Client: My target is the extracellular endo-alpha-(1->5)-L-arabinanase C-terminal domain-containing protein from Luteitalea, with this sequence: MRQKLSMIAAVLAFAVASLHAADVTGKWTAQVAGRDGQTREQTFTLKADGEKLTGTTSGMQGGADVEIKDGTVKGDDIAFTVVRSFQGQEVKILYKGKVSAGEIKFTSQREGGEPREFTAKRVTS

My starting binder is this nanobody: QVQLQESGGGLVQAGGSLRLSCAASGTLGTIIYAGWYRQAPGKQREWVAGILGSGSLYYADFVKGRFTISRDNAKNTVFLQMNSLKPEDTAVYYCNRVYTYNGQYFSPWGKGTQVTVSS

In silico complex, binder last:
């Protein structure tokens, strides 16, 4: 007679989990314009764990993947920092994203520099 | 190919205002970004303000609410309203745009307009 209580508890636990961020965990790909006018594919491999976001993004010009830093998830909003070496200078780039329907609408901004917009699509395989 | 022309620079006293314009000639496809940069003698060019294709506005920290970027898409023009000008704002101001046309990205620069702020 107590099986219904167990099922209700399981449903509530599932509902609490579903009240967290949109499912951002996975692989994402975007075409991003560089300063040279060329587009490049940029990929993101992201993992959400509560409000914490970890993962990597593709390196420049075929370089090794770069770990994201200070990643957060709040509802459909994500943010993280990437540090890249560019011509011997360390450049910090802030990413902010809005997650929806198999896409992330990103804004990125270099520290002290101009912003960029792009949309990433979920990789389904 | 799109060419950019800045205008509206000049000599102004500290505390004064100027409105810079950046007119684009030619066909803009999908507009991705427009921005203002400045370069003082002996210094590197620095970013001042930008507007994304979405309409989102961005400012460098040193602007501190004194400048406002805006655009008129019908006239292919981007503006920088500069208020409360200081001598340290003296520079050549450049416009940059990023757009796509026929699947290619373009990022032209204007030739600049001089802003001189006297104390």
């Amino acid at each position: 007679m107590r099986q219904k209580l167990s099922m209700i508890a399981a449903v509530l636990a599932f509902a609490v989990a579903s009240l967290h961020a949109a499912d951002v965990t996975g692989k994402w790909t975007a075409q991003v314009a560089g300063r040279d006018g060329q587009t490049r594919e940029q990929t993101f491999t992201l993992k959400a764990d509560g409000e914490k976001l970890t993962g990597t993004t593709s390196g420049m010009q075929g370089g090794a993947d770069v770990e994201i830093k200070d990643g957060t998830v709040k509802g459909d909003d994500i943010a993280f920092t990437v540090v890249r070496s560019f011509q011997g200078q360390e450049v910090k780039i802030l990413y902010k994203g809005k997650v929806s329907a198999g896409e992330i609408k990103f804004t990125s901004q270099r520290e002290g520099g101009e912003p960029r917009e792009f949309t990433a699509k979920r990789v389904t395989s | 190919q799109v060419q950019l022309q800045e205008s509206g620079g000049g000599l102004v006293q500290a505390g004064g205002s100027l409105r810079l314009s950046c007119a684009a000639s030619g066909t803009l496809g999908t507009i991705i970004y427009a921005g203002w940069y400045r370069q003082a003698p002996g210094k590197q060019r620095e970013w001042v303000a930008g507007i994304l294709g979405s309409g989102s506005l961005y400012y460098a920290d040193f602007v501190k609410g004194r400048f406002t970027i805006s655009r008129d898409n019908a006239k292919n023009t981007v503006f920088l309203q500069m208020n409360s000008l200081k001598p340290e704002d003296t520079a050549v101001y450049y416009c940059n745009r990023v757009y796509t046309y026929n699947g290619q990205y373009f990022s032209p620069w204007g030739k600049g307009t001089q802003v001189t702020v006297s104390s």

How does it sit?

Consultant: It lies over a target loop and neighbouring strands. Numbering each chain sequentially, without an antibody scheme, the binder's Tyr33 in CDR1 and framework Trp47 rest against target Glu114 and Pro115, while framework Tyr37 hydrogen-bonds to Glu114. In CDR2, Leu52 covers target Pro115 through Glu117, Ser54 hydrogen-bonds to Glu117, and Tyr58 reaches toward target Thr107. Tyr105 in CDR3 meets a separate patch around target Gly37. All the structures, and every gain, loss or unchanged result, are computed estimates rather than measurements. Each variant builds on and is compared with the reference, meaning the best design so far.

Client: What does S56A/Y58R do?

Consultant: In CDR2, Ser56 has no stable target contact, while Tyr58 touches target Thr107, Gln109 and Pro115. The variant is predicted to impair binding severely. No reliable bound arrangement emerges. Trading a packed ring for a flexible, charged chain may be responsible, but the replacements are not separated.

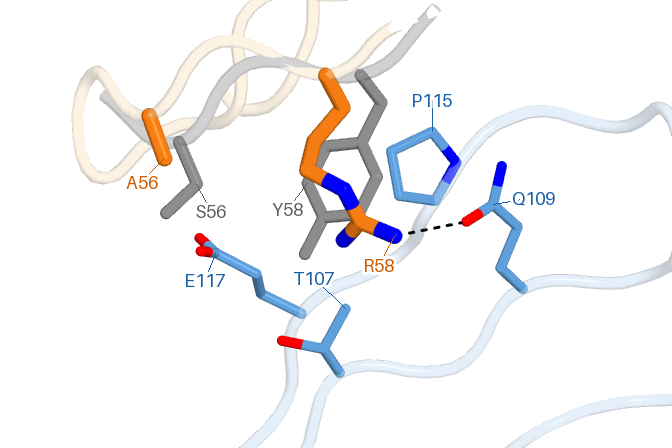
S56A/Y58R near target Thr107, Gln109, Pro115 and Glu117, with old side chains gray, new ones orange and target residues blue. In every panel, a dashed line is a polar contact in that particular model; only those that persist from model to model count as bonds in the text.

Client: What about Y33W/S54H?

Consultant: Tyr33 lies against target Glu114 and Pro115, and Ser54 bonds to target Glu117, partly through backbone. Together the replacements are predicted to diminish binding greatly. The nanobody cannot be placed with confidence. Both new side chains are larger, so crowding is plausible at either site.

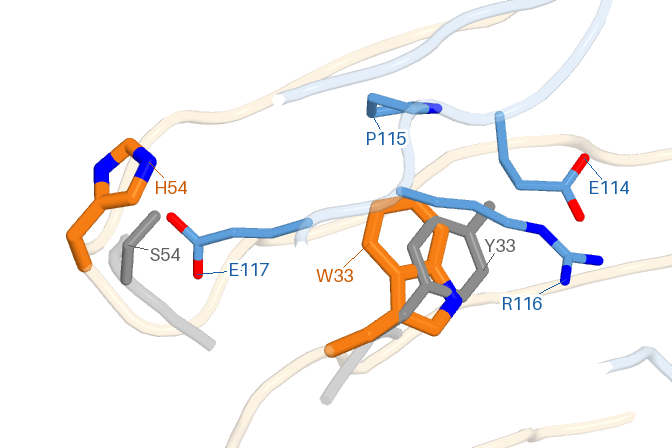
Y33W/S54H beside target Glu114, Pro115, Arg116 and Glu117.

Client: And Y33F alone?

Consultant: This removes only the hydroxyl from the ring against target Glu114 and Pro115. It is predicted to impair binding sharply, leaving no dependable pose. The hydroxyl may serve a polar role beside the glutamate or within the binder, but tyrosine's packing contacts do not explain so large a loss.

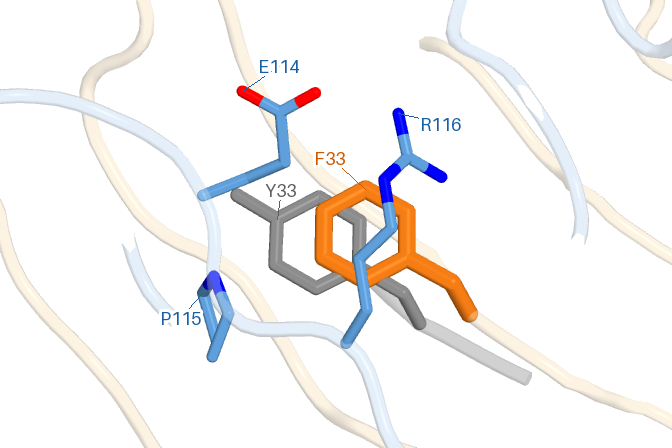
Y33F with target Glu114, Pro115 and Arg116.

Client: How does Y33L/Y105M fare?

Consultant: It replaces Tyr33 at the target loop and Tyr105, which touches target Ala33, Gly37 and Thr39. This pair is predicted to diminish binding drastically. Its placement is uncertain. Both replacements keep hydrophobic character but give up a flat ring and hydroxyl; given Y33F, losing Tyr33 could suffice.

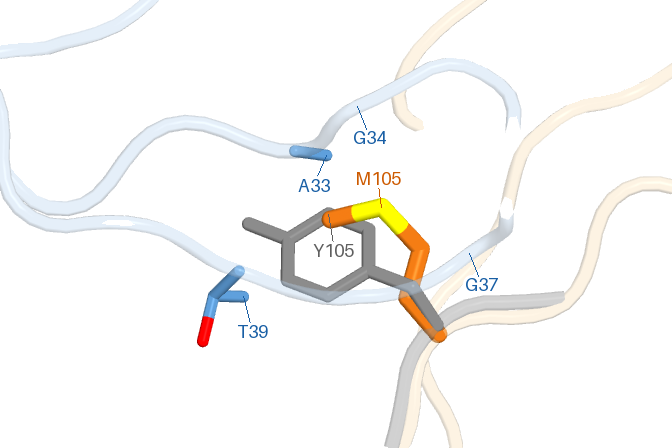
Y105M overlaid on the reference pose, with target Ala33, Gly34, Gly37 and Thr39.

Client: What happens with G53S/V98R?

Consultant: Gly53 in CDR2 grazes target Glu117, and Val98 in CDR3 only brushes target Arg116. Predicted binding is essentially unchanged, so the starting design remains the reference. Ser53 hydrogen-bonds to Glu117, and Arg98 forms a salt bridge with target Glu114 but approaches the positive Arg116. Binder Leu52, Tyr58 and Tyr105 also lose contact with target Arg116, Gln109 and Ala33, respectively. Gains and costs may cancel.

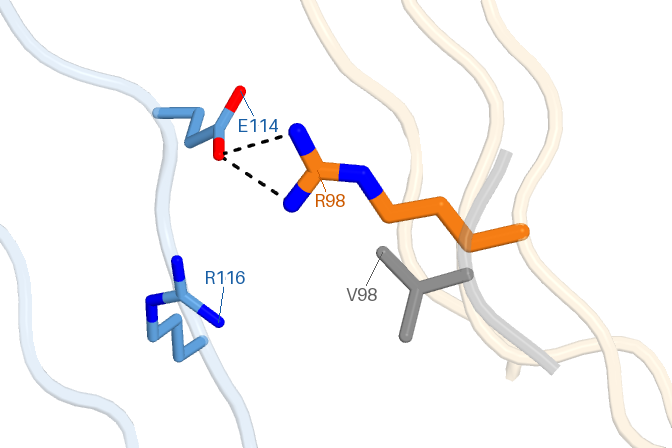
V98R with target Glu114 and Arg116.

Client: What is the effect of Y33G/Y105W?

Consultant: Binder Tyr33 rests on target Glu114 and Pro115, and binder Tyr105 on target Ala33, Gly37 and Thr39. The combination is predicted to diminish binding steeply. No bound position can be assigned reliably. Glycine removes the whole side chain at position 33, which probably leaves a gap against the target loop; the tryptophan's own effect is unknown.

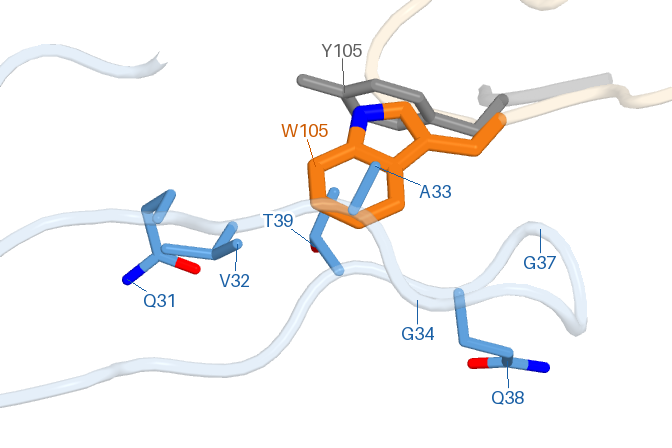
Y105W overlaid on the reference pose, with target Gln31 through Gly34 and Gly37 through Thr39.

Client: What about T100Y?

Consultant: Thr100 in CDR3 makes no lasting contact with the target. The replacement is predicted to leave binding about the same and is not kept. Tyr100 finds no partner either, which probably explains why the added ring matters little.

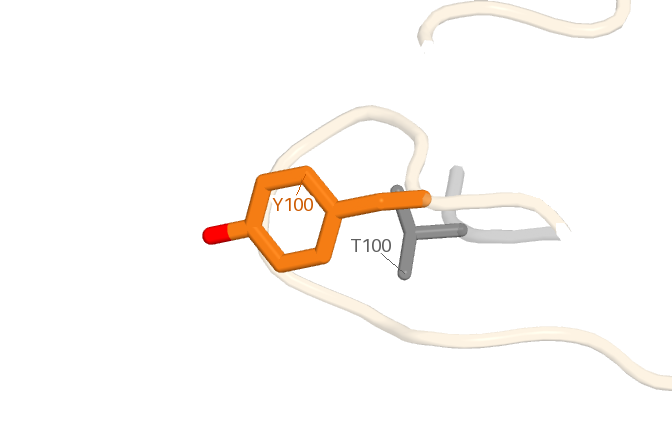
T100Y, with no target residue near enough to draw.

Client: And L52D/S54A?

Consultant: Leu52 lies across target Pro115, Arg116 and Glu117, and Ser54 hydrogen-bonds to that glutamate. The variant is predicted to impair binding heavily, with no trustworthy pose to inspect. Aspartate would put negative charge near Glu117 in place of hydrophobic packing, and alanine lacks serine's hydroxyl. Either could contribute.

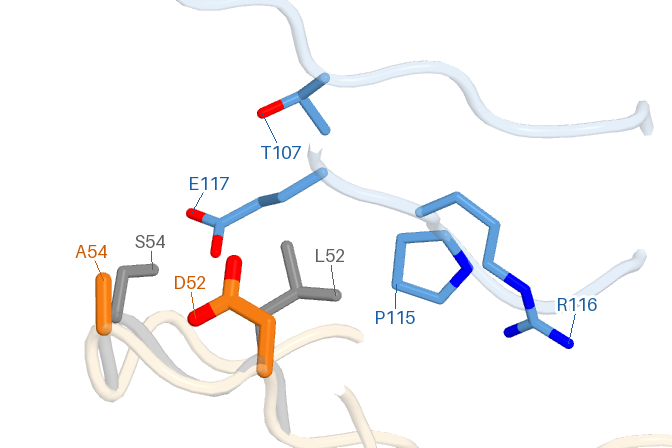
L52D/S54A overlaid on the reference pose, with target Thr107, Pro115, Arg116 and Glu117.

Client: What does Y58F/T100Y give?

Consultant: Tyr58 contacts target Thr107, Gln109 and Pro115, whereas Thr100 has no regular partner. This combination is predicted to improve binding and becomes the reference. Phe58 rests on Pro115, Tyr100 stays unengaged, and binder Gly53 gains a backbone hydrogen bond to target Glu117. Since T100Y alone is neutral, Y58F is the likely contributor. Shedding the hydroxyl may let CDR2 settle better while keeping a ring against the proline.

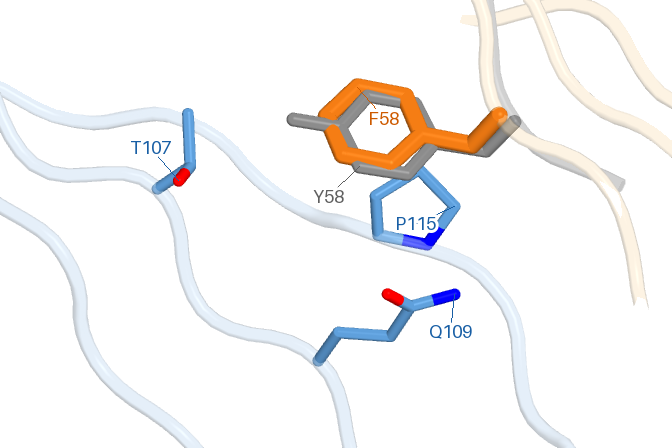
Y58F with target Thr107, Gln109 and Pro115.

Client: How about Y105R/S107A?

Consultant: In CDR3, Tyr105 covers target Ala33, Gly37 and Thr39, while Ser107 has no persistent contact. The pair is predicted to boost binding, and both replacements join the reference. Arg105 touches Gly37 and sits near target Arg116, a like charge, while Ala107 remains without a partner. These contacts do not explain the gain, and neither replacement can be credited alone.

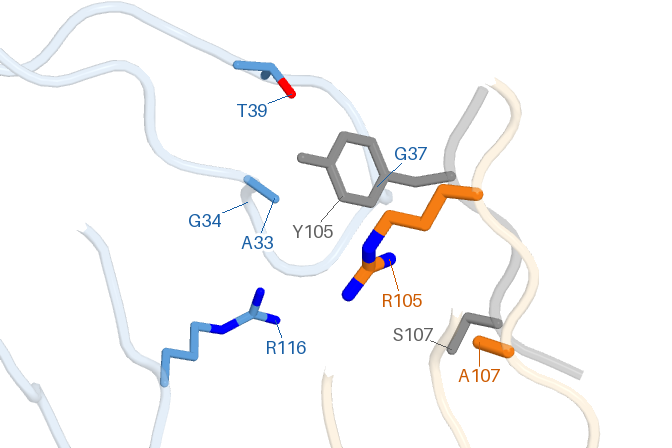
Y105R/S107A with target Ala33, Gly34, Gly37, Thr39 and Arg116.

Client: What does V98K do?

Consultant: In the current reference, Val98 has no consistent target contact. Lysine here is predicted to improve binding, so it is carried forward. Lys98 forms a salt bridge with target Glu114, the probable source of the gain. Arginine makes that bridge too in the neutral G53S/V98R variant, but also comes close to target Arg116. Lysine may avoid that repulsion, although the two designs differ elsewhere as well.

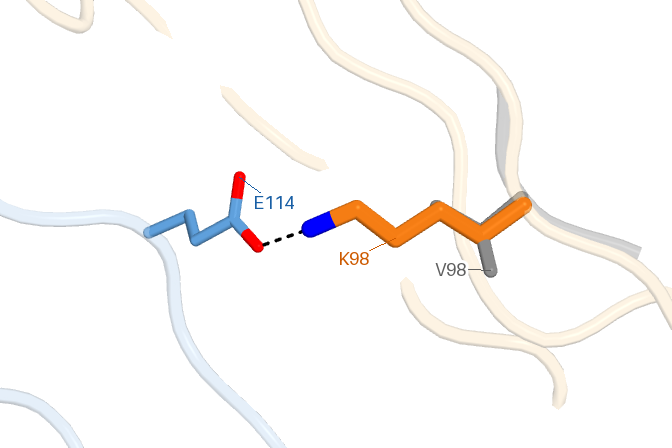
V98K with target Glu114.

Client: And N96R?

Consultant: Asn96 in CDR3 only skims target Glu114. The predicted effect on binding is neutral, and the reference stands. Arg96 has similarly marginal contact, suggesting that a nearby positive charge adds little unless it can pair with the glutamate.

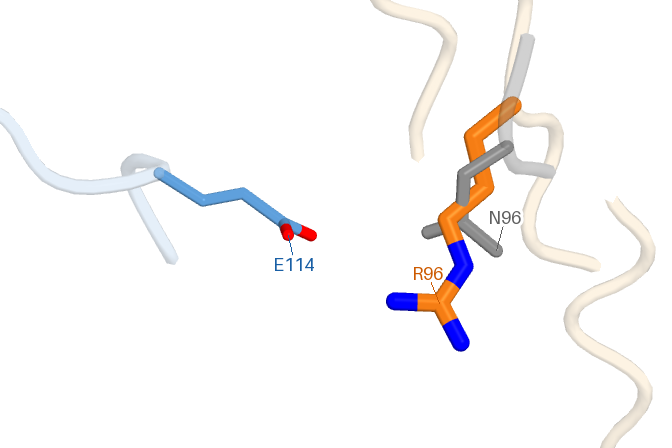
N96R with target Glu114.

Client: What comes of Y33H/F58W?

Consultant: Tyr33 meets target Glu114 and Pro115, and Phe58 now touches target Thr107 as well as Pro115. The variant is predicted to diminish binding. Trp58 keeps those partners, but His33 retains only Glu114. Binder Lys98 gains packing against Glu114, while Leu52 loses target Arg116. The smaller histidine ring leaving Pro115 is a plausible cause, though tryptophan may contribute.

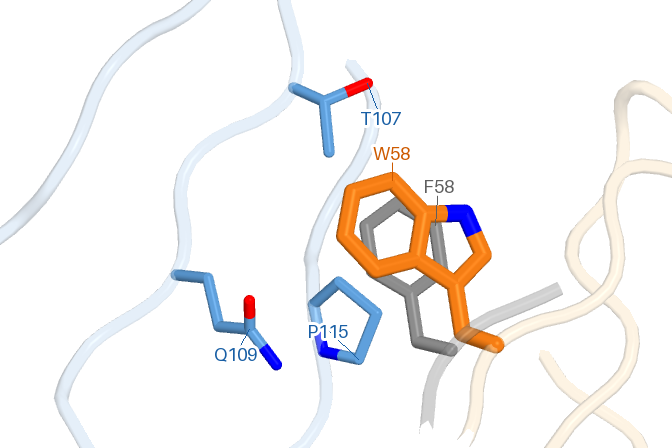
F58W with target Thr107, Gln109 and Pro115.

Client: How does L52I/R105H fare?

Consultant: Leu52 spans target Pro115, Arg116 and Glu117, and Arg105 in this reference touches target Ala33 and Gly37. These replacements are predicted to impair binding greatly. Ile52 loses Arg116, His105 loses Ala33, and the backbone bond from binder Gly53 to Glu117 disappears. Isoleucine branches closer to the backbone and may shift CDR2, but its effect cannot be separated from histidine's.

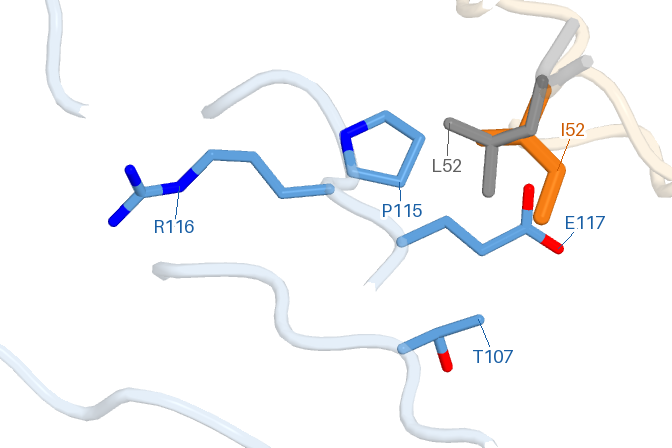
L52I with target Thr107, Pro115, Arg116 and Glu117.

Client: What about Y33S/L52A?

Consultant: Between them, Tyr33 and Leu52 cover the target from Glu114 to Glu117. Shrinking both is predicted to diminish binding severely. No convincing complex emerges, probably because the short side chains remove much of the packing around target Pro115.

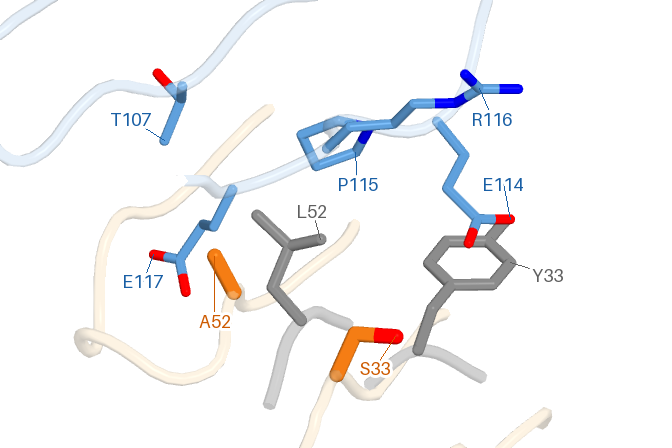
Y33S/L52A overlaid on the reference pose, with target Thr107 and Glu114 through Glu117.

Client: Which design comes out best overall?

Consultant: The one carrying Y58F/V98K/T100Y/Y105R/S107A. Together these are predicted to improve binding greatly over the start, and the interface is modelled with confidence. Its sequence is: QVQLQESGGGLVQAGGSLRLSCAASGTLGTIIYAGWYRQAPGKQREWVAGILGSGSLFYADFVKGRFTISRDNAKNTVFLQMNSLKPEDTAVYYCNRKYYYNGQRFAPWGKGTQVTVSS

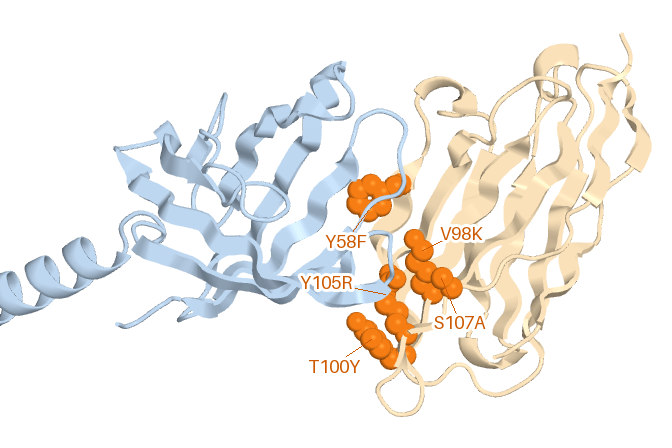
The final complex, with the target pale blue, the binder pale orange and side chains that differ from the start as orange spheres.

Client: So what does this target want from a binder?

Consultant: The predictions favor close packing around target Pro115, with polar partners for the glutamates on either side. On the binder, that means aromatic rings at Tyr33, Trp47 and Phe58, and leucine at position 52. Target Glu114 takes a hydrogen bond from Tyr37 and a salt bridge from Lys98, while target Glu117 takes hydrogen bonds from Gly53 and Ser54. Binder Arg105 with Ala107 is favored as a pair, for unclear reasons, and Tyr100 shows no benefit alone.

They argue against replacing binder Tyr33, since every variant lacking it is predicted to lose binding strength, even with phenylalanine. Changing Leu52 or Ser54, or putting arginine at position 58, also looks risky, though that evidence comes from paired replacements. Positive charge near target Glu114 appears useful when it forms a salt bridge and stays clear of target Arg116.